Mutational series of a minibinder against a bacterial YgiT-type zinc finger domain-containing protein

Target sequence: MSNNKTKYDYGKCHVCGEQMEERQIKQDFWLKGSLVVIEGVPAGVCPQCGEKVVRAEVGRQLATLVGNVKRARKARTISVPVLRYAKEVA

Starting binder sequence: SLRIYEFNVSFDAYDKKGNPVHVDWDVIVFADEGSPYYFFFVLDGGEARIRQVPASSVKFSRKSIRRKAKQEAQLVYAKNNGRVKYIN

Structure prediction before any mutation:
Amino acid sequence: MSNNKTKYDYGKCHVCGEQMEERQIKQDFWLKGSLVVIEGVPAGVCPQCGEKVVRAEVGRQLATLVGNVKRARKARTISVPVLRYAKEVA
Amino acid sequence: SLRIYEFNVSFDAYDKKGNPVHVDWDVIVFADEGSPYYFFFVLDGGEARIRQVPASSVKFSRKSIRRKAKQEAQLVYAKNNGRVKYIN
Repeated sequence: MSNNKTKYDYGKCHVCGEQMEERQIKQDFWLKGSLVVIEGVPAGVCPQCGEKVVRAEVGRQLATLVGNVKRARKARTISVPVLRYAKEVA
Repeated sequence: SLRIYEFNVSFDAYDKKGNPVHVDWDVIVFADEGSPYYFFFVLDGGEARIRQVPASSVKFSRKSIRRKAKQEAQLVYAKNNGRVKYIN
């Protein structure tokens, strides 16, 4: 048996017809009072247009992670500037 | 407060050959009250599509969120699978 992992076939992009490629992506969730980012998410990504899809099991895992983020917590954080358009251009 | 729903949504549609089909999918919803967006994970049995939905477009109630989940699934179907006569 080959030790080469069989990649999941994400098929062709429904928008442009290019073969979807497996990549690890960052998925962000805008929640009340915070921005949560999950890194290393395996996804199919269209190299032409950037369309993204995840396997159903990954979708469920993401839902669980986001639902538990407050309980699981010593996650690395980053500082994000927040600008107010009206103050910057008025 | 964060509410997490798992809905089974059903609707009639047509496949790419125009044959009528009955679609029966799951949607997981993250609805954090007061957040600008809710997240709808539309599960077609093999893959999940993540839909970021403005919270302003849906009332924060189970009934309204379930209806939106069905609409989001219909949109995913129409984009990727076939045709839906109405988004409802």

All structures and changes in binding were predicted by computation, and none was measured in the laboratory.

1. Asparagine in place of Ser35 was predicted to weaken binding relative to the starting design. The serine, in a binder loop, had rested against target Leu31 and hydrogen-bonded to the backbone of target Lys32. The mutant could not be placed reliably on the target, so its contacts were unknown.

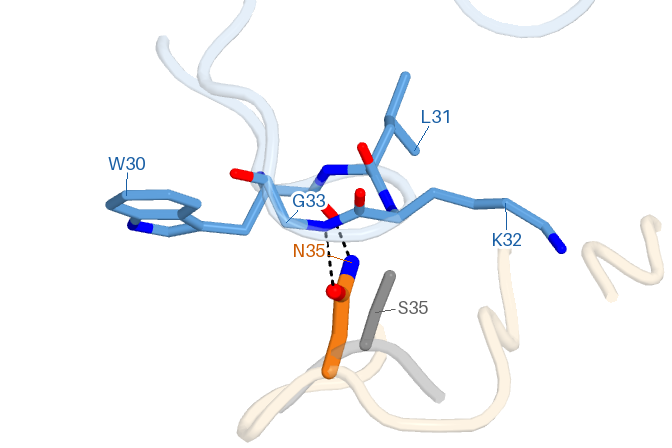
Asparagine (orange, new) in place of Ser35 (gray, old), with target Trp30, Leu31, Lys32 and Gly33 in blue. The close-ups each come from a single predicted structure, whose polar contacts are dashed; the description keeps to bonds found in a majority of the models.

2. With tryptophan in place of Gln52, the binder underperformed the starting design in silico. This strand 4 glutamine had only grazed target Trp30. A large aromatic ring might have extended that contact, but no dependable model of the complex emerged to show where it lay.

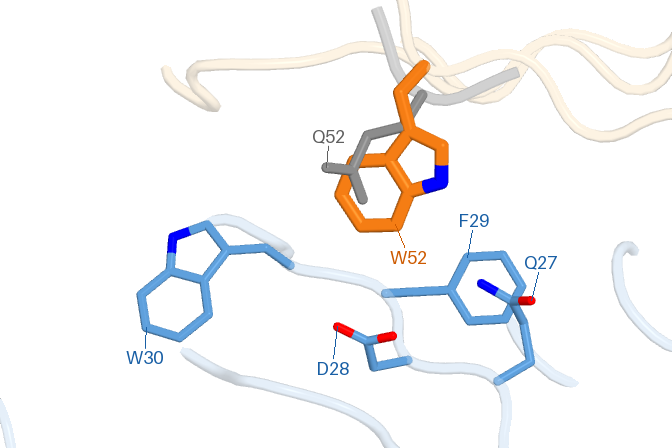
Tryptophan in place of Gln52, near target Gln27, Asp28, Phe29 and Trp30.

3. Tryptophan in place of Asp32, together with glutamine in place of Ser35, was predicted to destabilize the complex greatly. Both original residues, in strand 2 and the following loop, had contacted target Leu31 and hydrogen-bonded to the backbone of target Lys32. Short polar side chains may suit this spot, but the new binding mode was uncertain and neither mutation was tested alone.

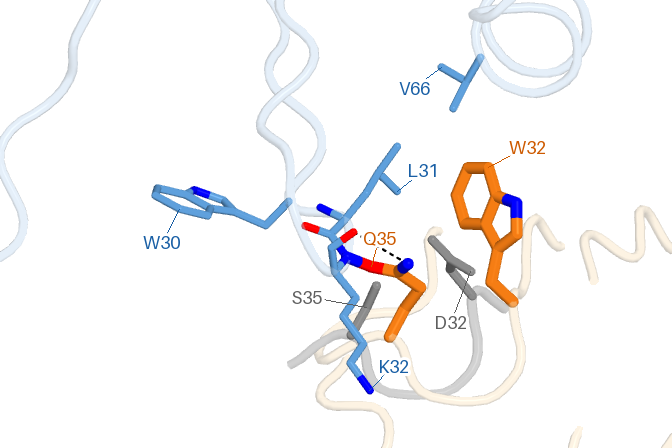
Tryptophan in place of Asp32 and glutamine in place of Ser35, near target Leu31 and Lys32.

4. The design with lysine in place of Ile50 was expected to be a much weaker binder than the starting one. The strand 4 isoleucine had packed against target Gln27. A flexible, charged side chain may have been a poor substitute in that packing, although the lysine could not be located with confidence.

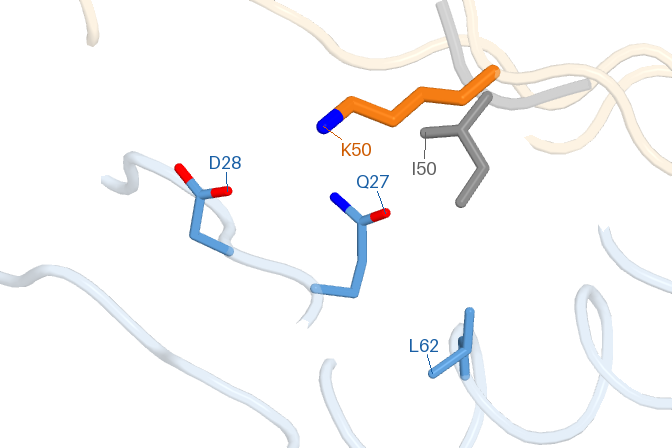
Lysine in place of Ile50, near target Gln27, Asp28 and Leu62.

5. Tyrosine in place of Phe39 was predicted to strengthen binding greatly, and this became the best design so far. The strand 3 residue kept its contact with target Phe29 and added a hydrogen bond to the backbone of target Trp30. Tyrosine offers a hydroxyl without giving up the aromatic ring, which probably explained the gain. Elsewhere, binder Glu47 gained a hydrogen bond to target Tyr8, while binder Ser35 lost its bond to target Lys32.

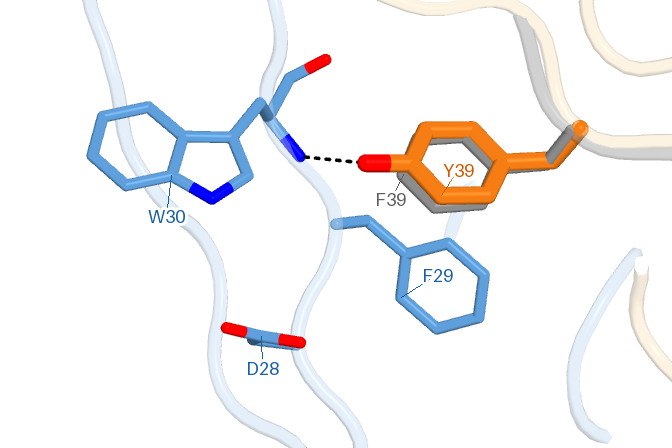
Tyrosine in place of Phe39, near target Asp28, Phe29 and Trp30.

6. Isoleucine in place of Ser35, added to the Tyr39 design, underperformed it in silico. The serine had touched target Leu31, and isoleucine reached target Lys32 as well, but binder Asp32 lost its hydrogen bond to that lysine's backbone. Taken with the asparagine result, this suggested that the loop preferred a small residue.

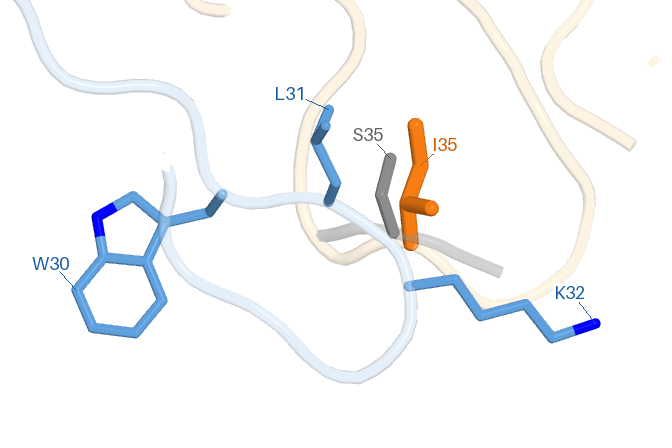
Isoleucine in place of Ser35, near target Trp30, Leu31 and Lys32.

7. Aspartate in place of Ala48 was predicted to destabilize the complex severely. The alanine had joined strand 4 to target Val54 through a hydrogen bond between their backbones. Such close pairing may leave a carboxylate little room or access to water, though the mutant gave no trustworthy bound structure.

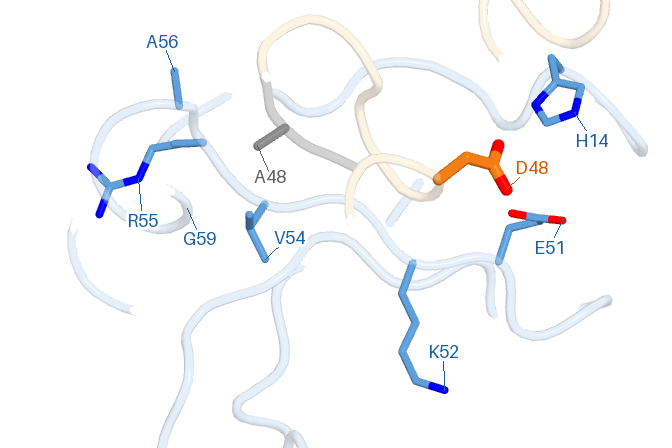
Aspartate in place of Ala48, superimposed on the earlier design's pose, near target Val54, Arg55 and Ala56.

8. With glutamine in place of Arg49, the design was expected to be a far weaker binder. Either residue packed from strand 4 against target Val53, and binder Phe41 gained a contact with target Leu62. The mutation removed a positive charge, but the contacts did not explain the loss.

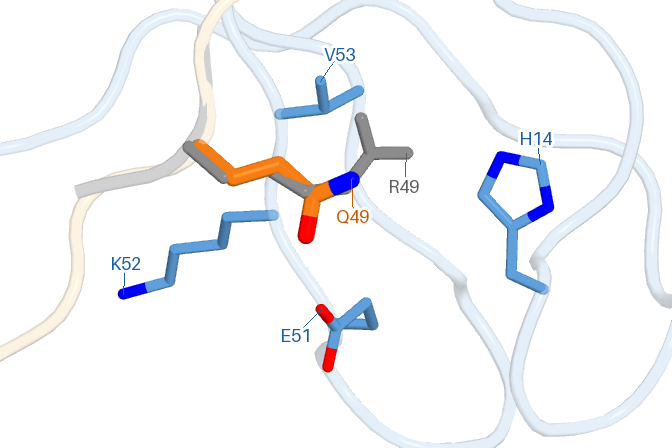
Glutamine in place of Arg49, near target His14, Glu51, Lys52 and Val53.

9. Glutamine in place of Ile28 was predicted to weaken binding sharply. The strand 2 isoleucine had lain against Arg60 of the target helix, whereas glutamine only brushed target Ala63. Binder Glu6 and Asp26 both lost their salt bridges to Arg60, suggesting that a nonpolar neighbor helped to support those ion pairs.

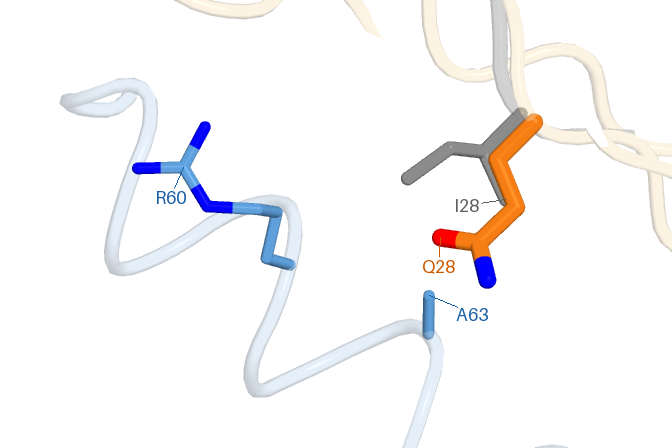
Glutamine in place of Ile28, near target Arg60 and Ala63.

10. The design with tyrosine in place of Ile50 underperformed in silico by a wide margin. Tyrosine still met target Gln27, but packing shifted elsewhere, with binder Phe41 losing target Gly59 and Ala63. As with lysine, a longer and more polar side chain seemed to fit less well than compact isoleucine.

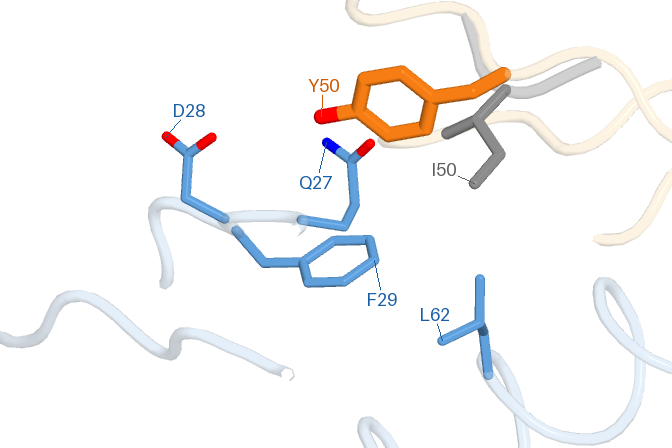
Tyrosine in place of Ile50, near target Gln27, Asp28, Phe29 and Leu62.

11. Valine in place of Ile28, combined with arginine in place of Tyr39, was predicted to destabilize the complex markedly. The isoleucine had contacted target Arg60, and the tyrosine had engaged target Phe29 and Trp30. Losing the ring and its hydroxyl was a plausible cause, but the mutant's placement was unresolved and the two effects could not be separated.

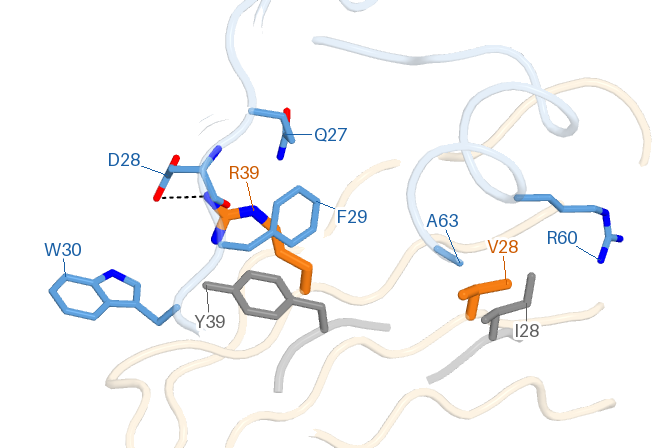
Valine in place of Ile28 and arginine in place of Tyr39, near target Phe29, Trp30, Arg60 and Ala63.

12. Leucine in place of Ala48 was expected to give a much weaker binder. No reliable complex showed whether the backbone bond to target Val54 survived. Because a charged and a nonpolar replacement both fared poorly, size was the likelier constraint here.

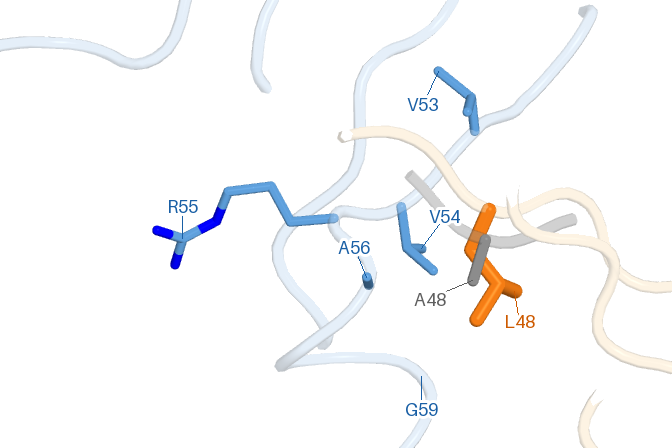
Leucine in place of Ala48, near target Val53, Val54, Arg55 and Ala56.

13. Glutamine in place of Asp26 and aspartate in place of Asn80 were together predicted to weaken binding. On binder strand 2, the salt bridge to target Arg60 became a hydrogen bond. In the binder helix, Asp80 stayed against target His14 and hydrogen-bonded to it, and binder Arg49 also gained a bond to that histidine. The lost ion pair may have outweighed these additions, although neither mutation was isolated.

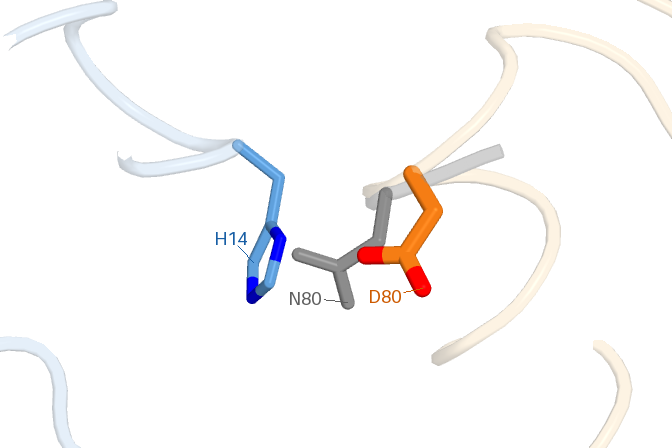
Aspartate in place of Asn80, beside target His14.

14. With leucine in place of Tyr39, the binder greatly underperformed the best design so far in silico. Leucine preserved the contact with target Phe29 but lacked the hydrogen bond to the backbone of target Trp30. As with the original phenylalanine, nonpolar packing alone appeared unable to match tyrosine.

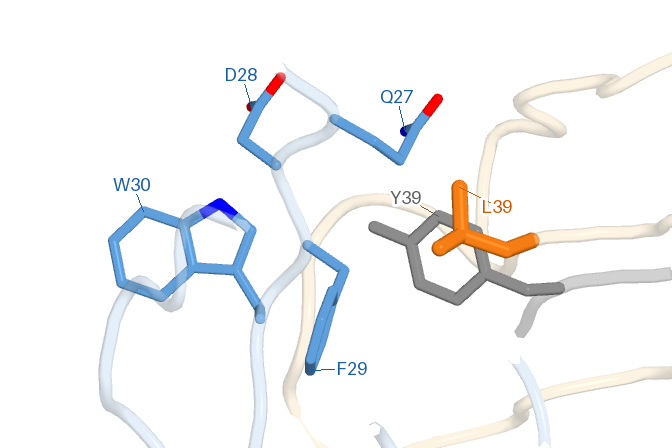
Leucine in place of Tyr39, near target Gln27, Asp28, Phe29 and Trp30.

15. Phenylalanine in place of Leu43 was predicted to stabilize the complex and was carried forward with Tyr39. From strand 3, leucine had covered Ala56 and Arg60 of the target helix, and phenylalanine also reached target Gly59, which binder Phe41 released. Glycine leaves a shallow patch on a helix, which probably suited the flat ring.

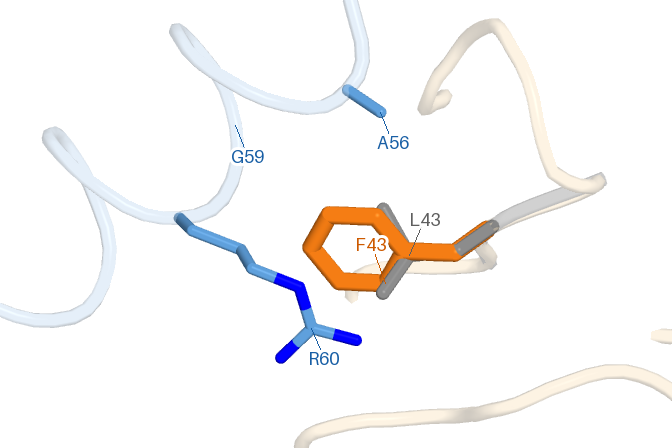
Phenylalanine in place of Leu43, near target Ala56, Gly59 and Arg60.

16. A design with leucine in place of Phe30 and isoleucine in place of Phe41 outperformed the best design so far in silico, and both mutations were kept. On strand 2, Leu30 retained target Ala63 and Val66 and exchanged target Gly67 for Phe29. On strand 3, Ile41 retained target Ala63 but gave up target Phe29 and Leu62. Binder Leu2 also reached target Val66, and binder Ile28 gained contact with target Arg60. The smaller side chains may have let the sheet settle against the target helix, but neither could be credited alone.

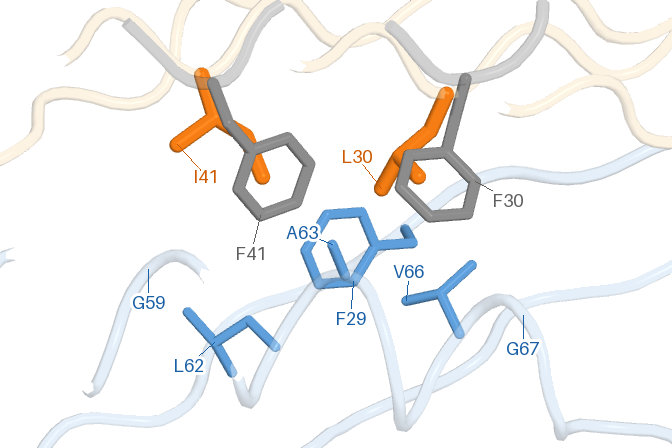
Leucine in place of Phe30 and isoleucine in place of Phe41, near target Phe29, Leu62, Ala63 and Val66.

17. Histidine in place of Phe43 was predicted to leave binding essentially unchanged, and phenylalanine was retained. Histidine covered the same target residues, Ala56, Gly59 and Arg60, and added a hydrogen bond to the Ala56 backbone. A flat ring seemed to be what mattered, with the new bond perhaps only repaying the cost of burying a polar group.

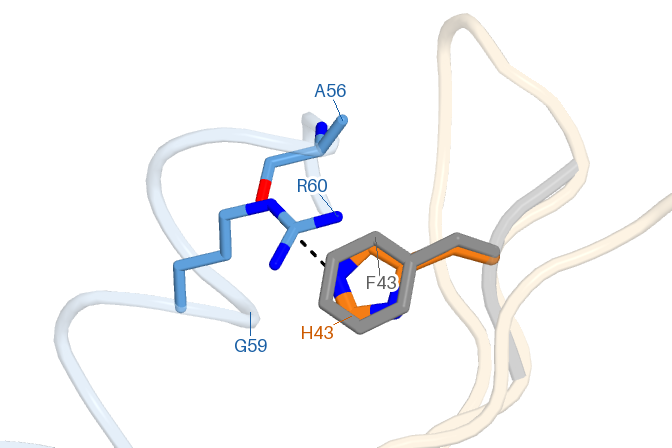
Histidine in place of Phe43, near target Ala56, Gly59 and Arg60.

Design 16 was the best overall and was expected to be a much stronger binder than the starting design, from which it differed by Leu30, Tyr39, Ile41 and Phe43.

Final binder sequence: SLRIYEFNVSFDAYDKKGNPVHVDWDVIVLADEGSPYYYFIVFDGGEARIRQVPASSVKFSRKSIRRKAKQEAQLVYAKNNGRVKYIN

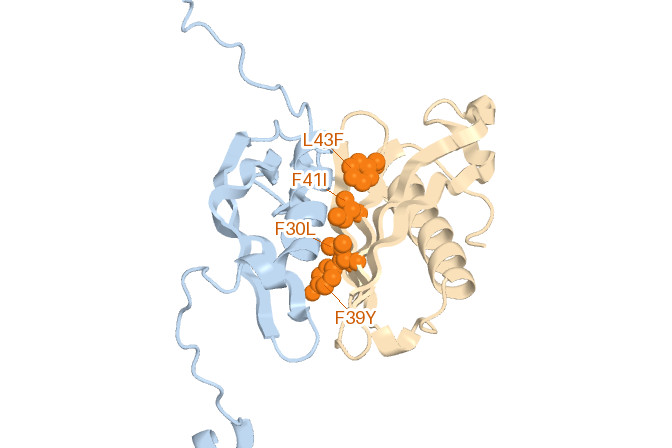
The final complex, with the target in pale blue, the binder in pale orange and side chains that differ from the start as orange spheres.

Against this target, the predictions favored tyrosine at binder position 39, where it both packed against target Phe29 and hydrogen-bonded to the backbone of target Trp30. Facing the target helix, they favored a flat ring at binder position 43, isoleucine at 28 and, as a pair, aliphatic residues at 30 and 41. The preferred model also held salt bridges from binder Glu6 and Asp26 to target Arg60 and from binder Lys79 to target Glu51, plus backbone bonds from binder Gly46 and Ala48 to target Ala56 and Val54, respectively. On the binder, the predictions disfavored enlarging Ser35 or Ala48, putting longer or more polar residues at 28 or 50, and introducing glutamine at 49 or tryptophan at 52.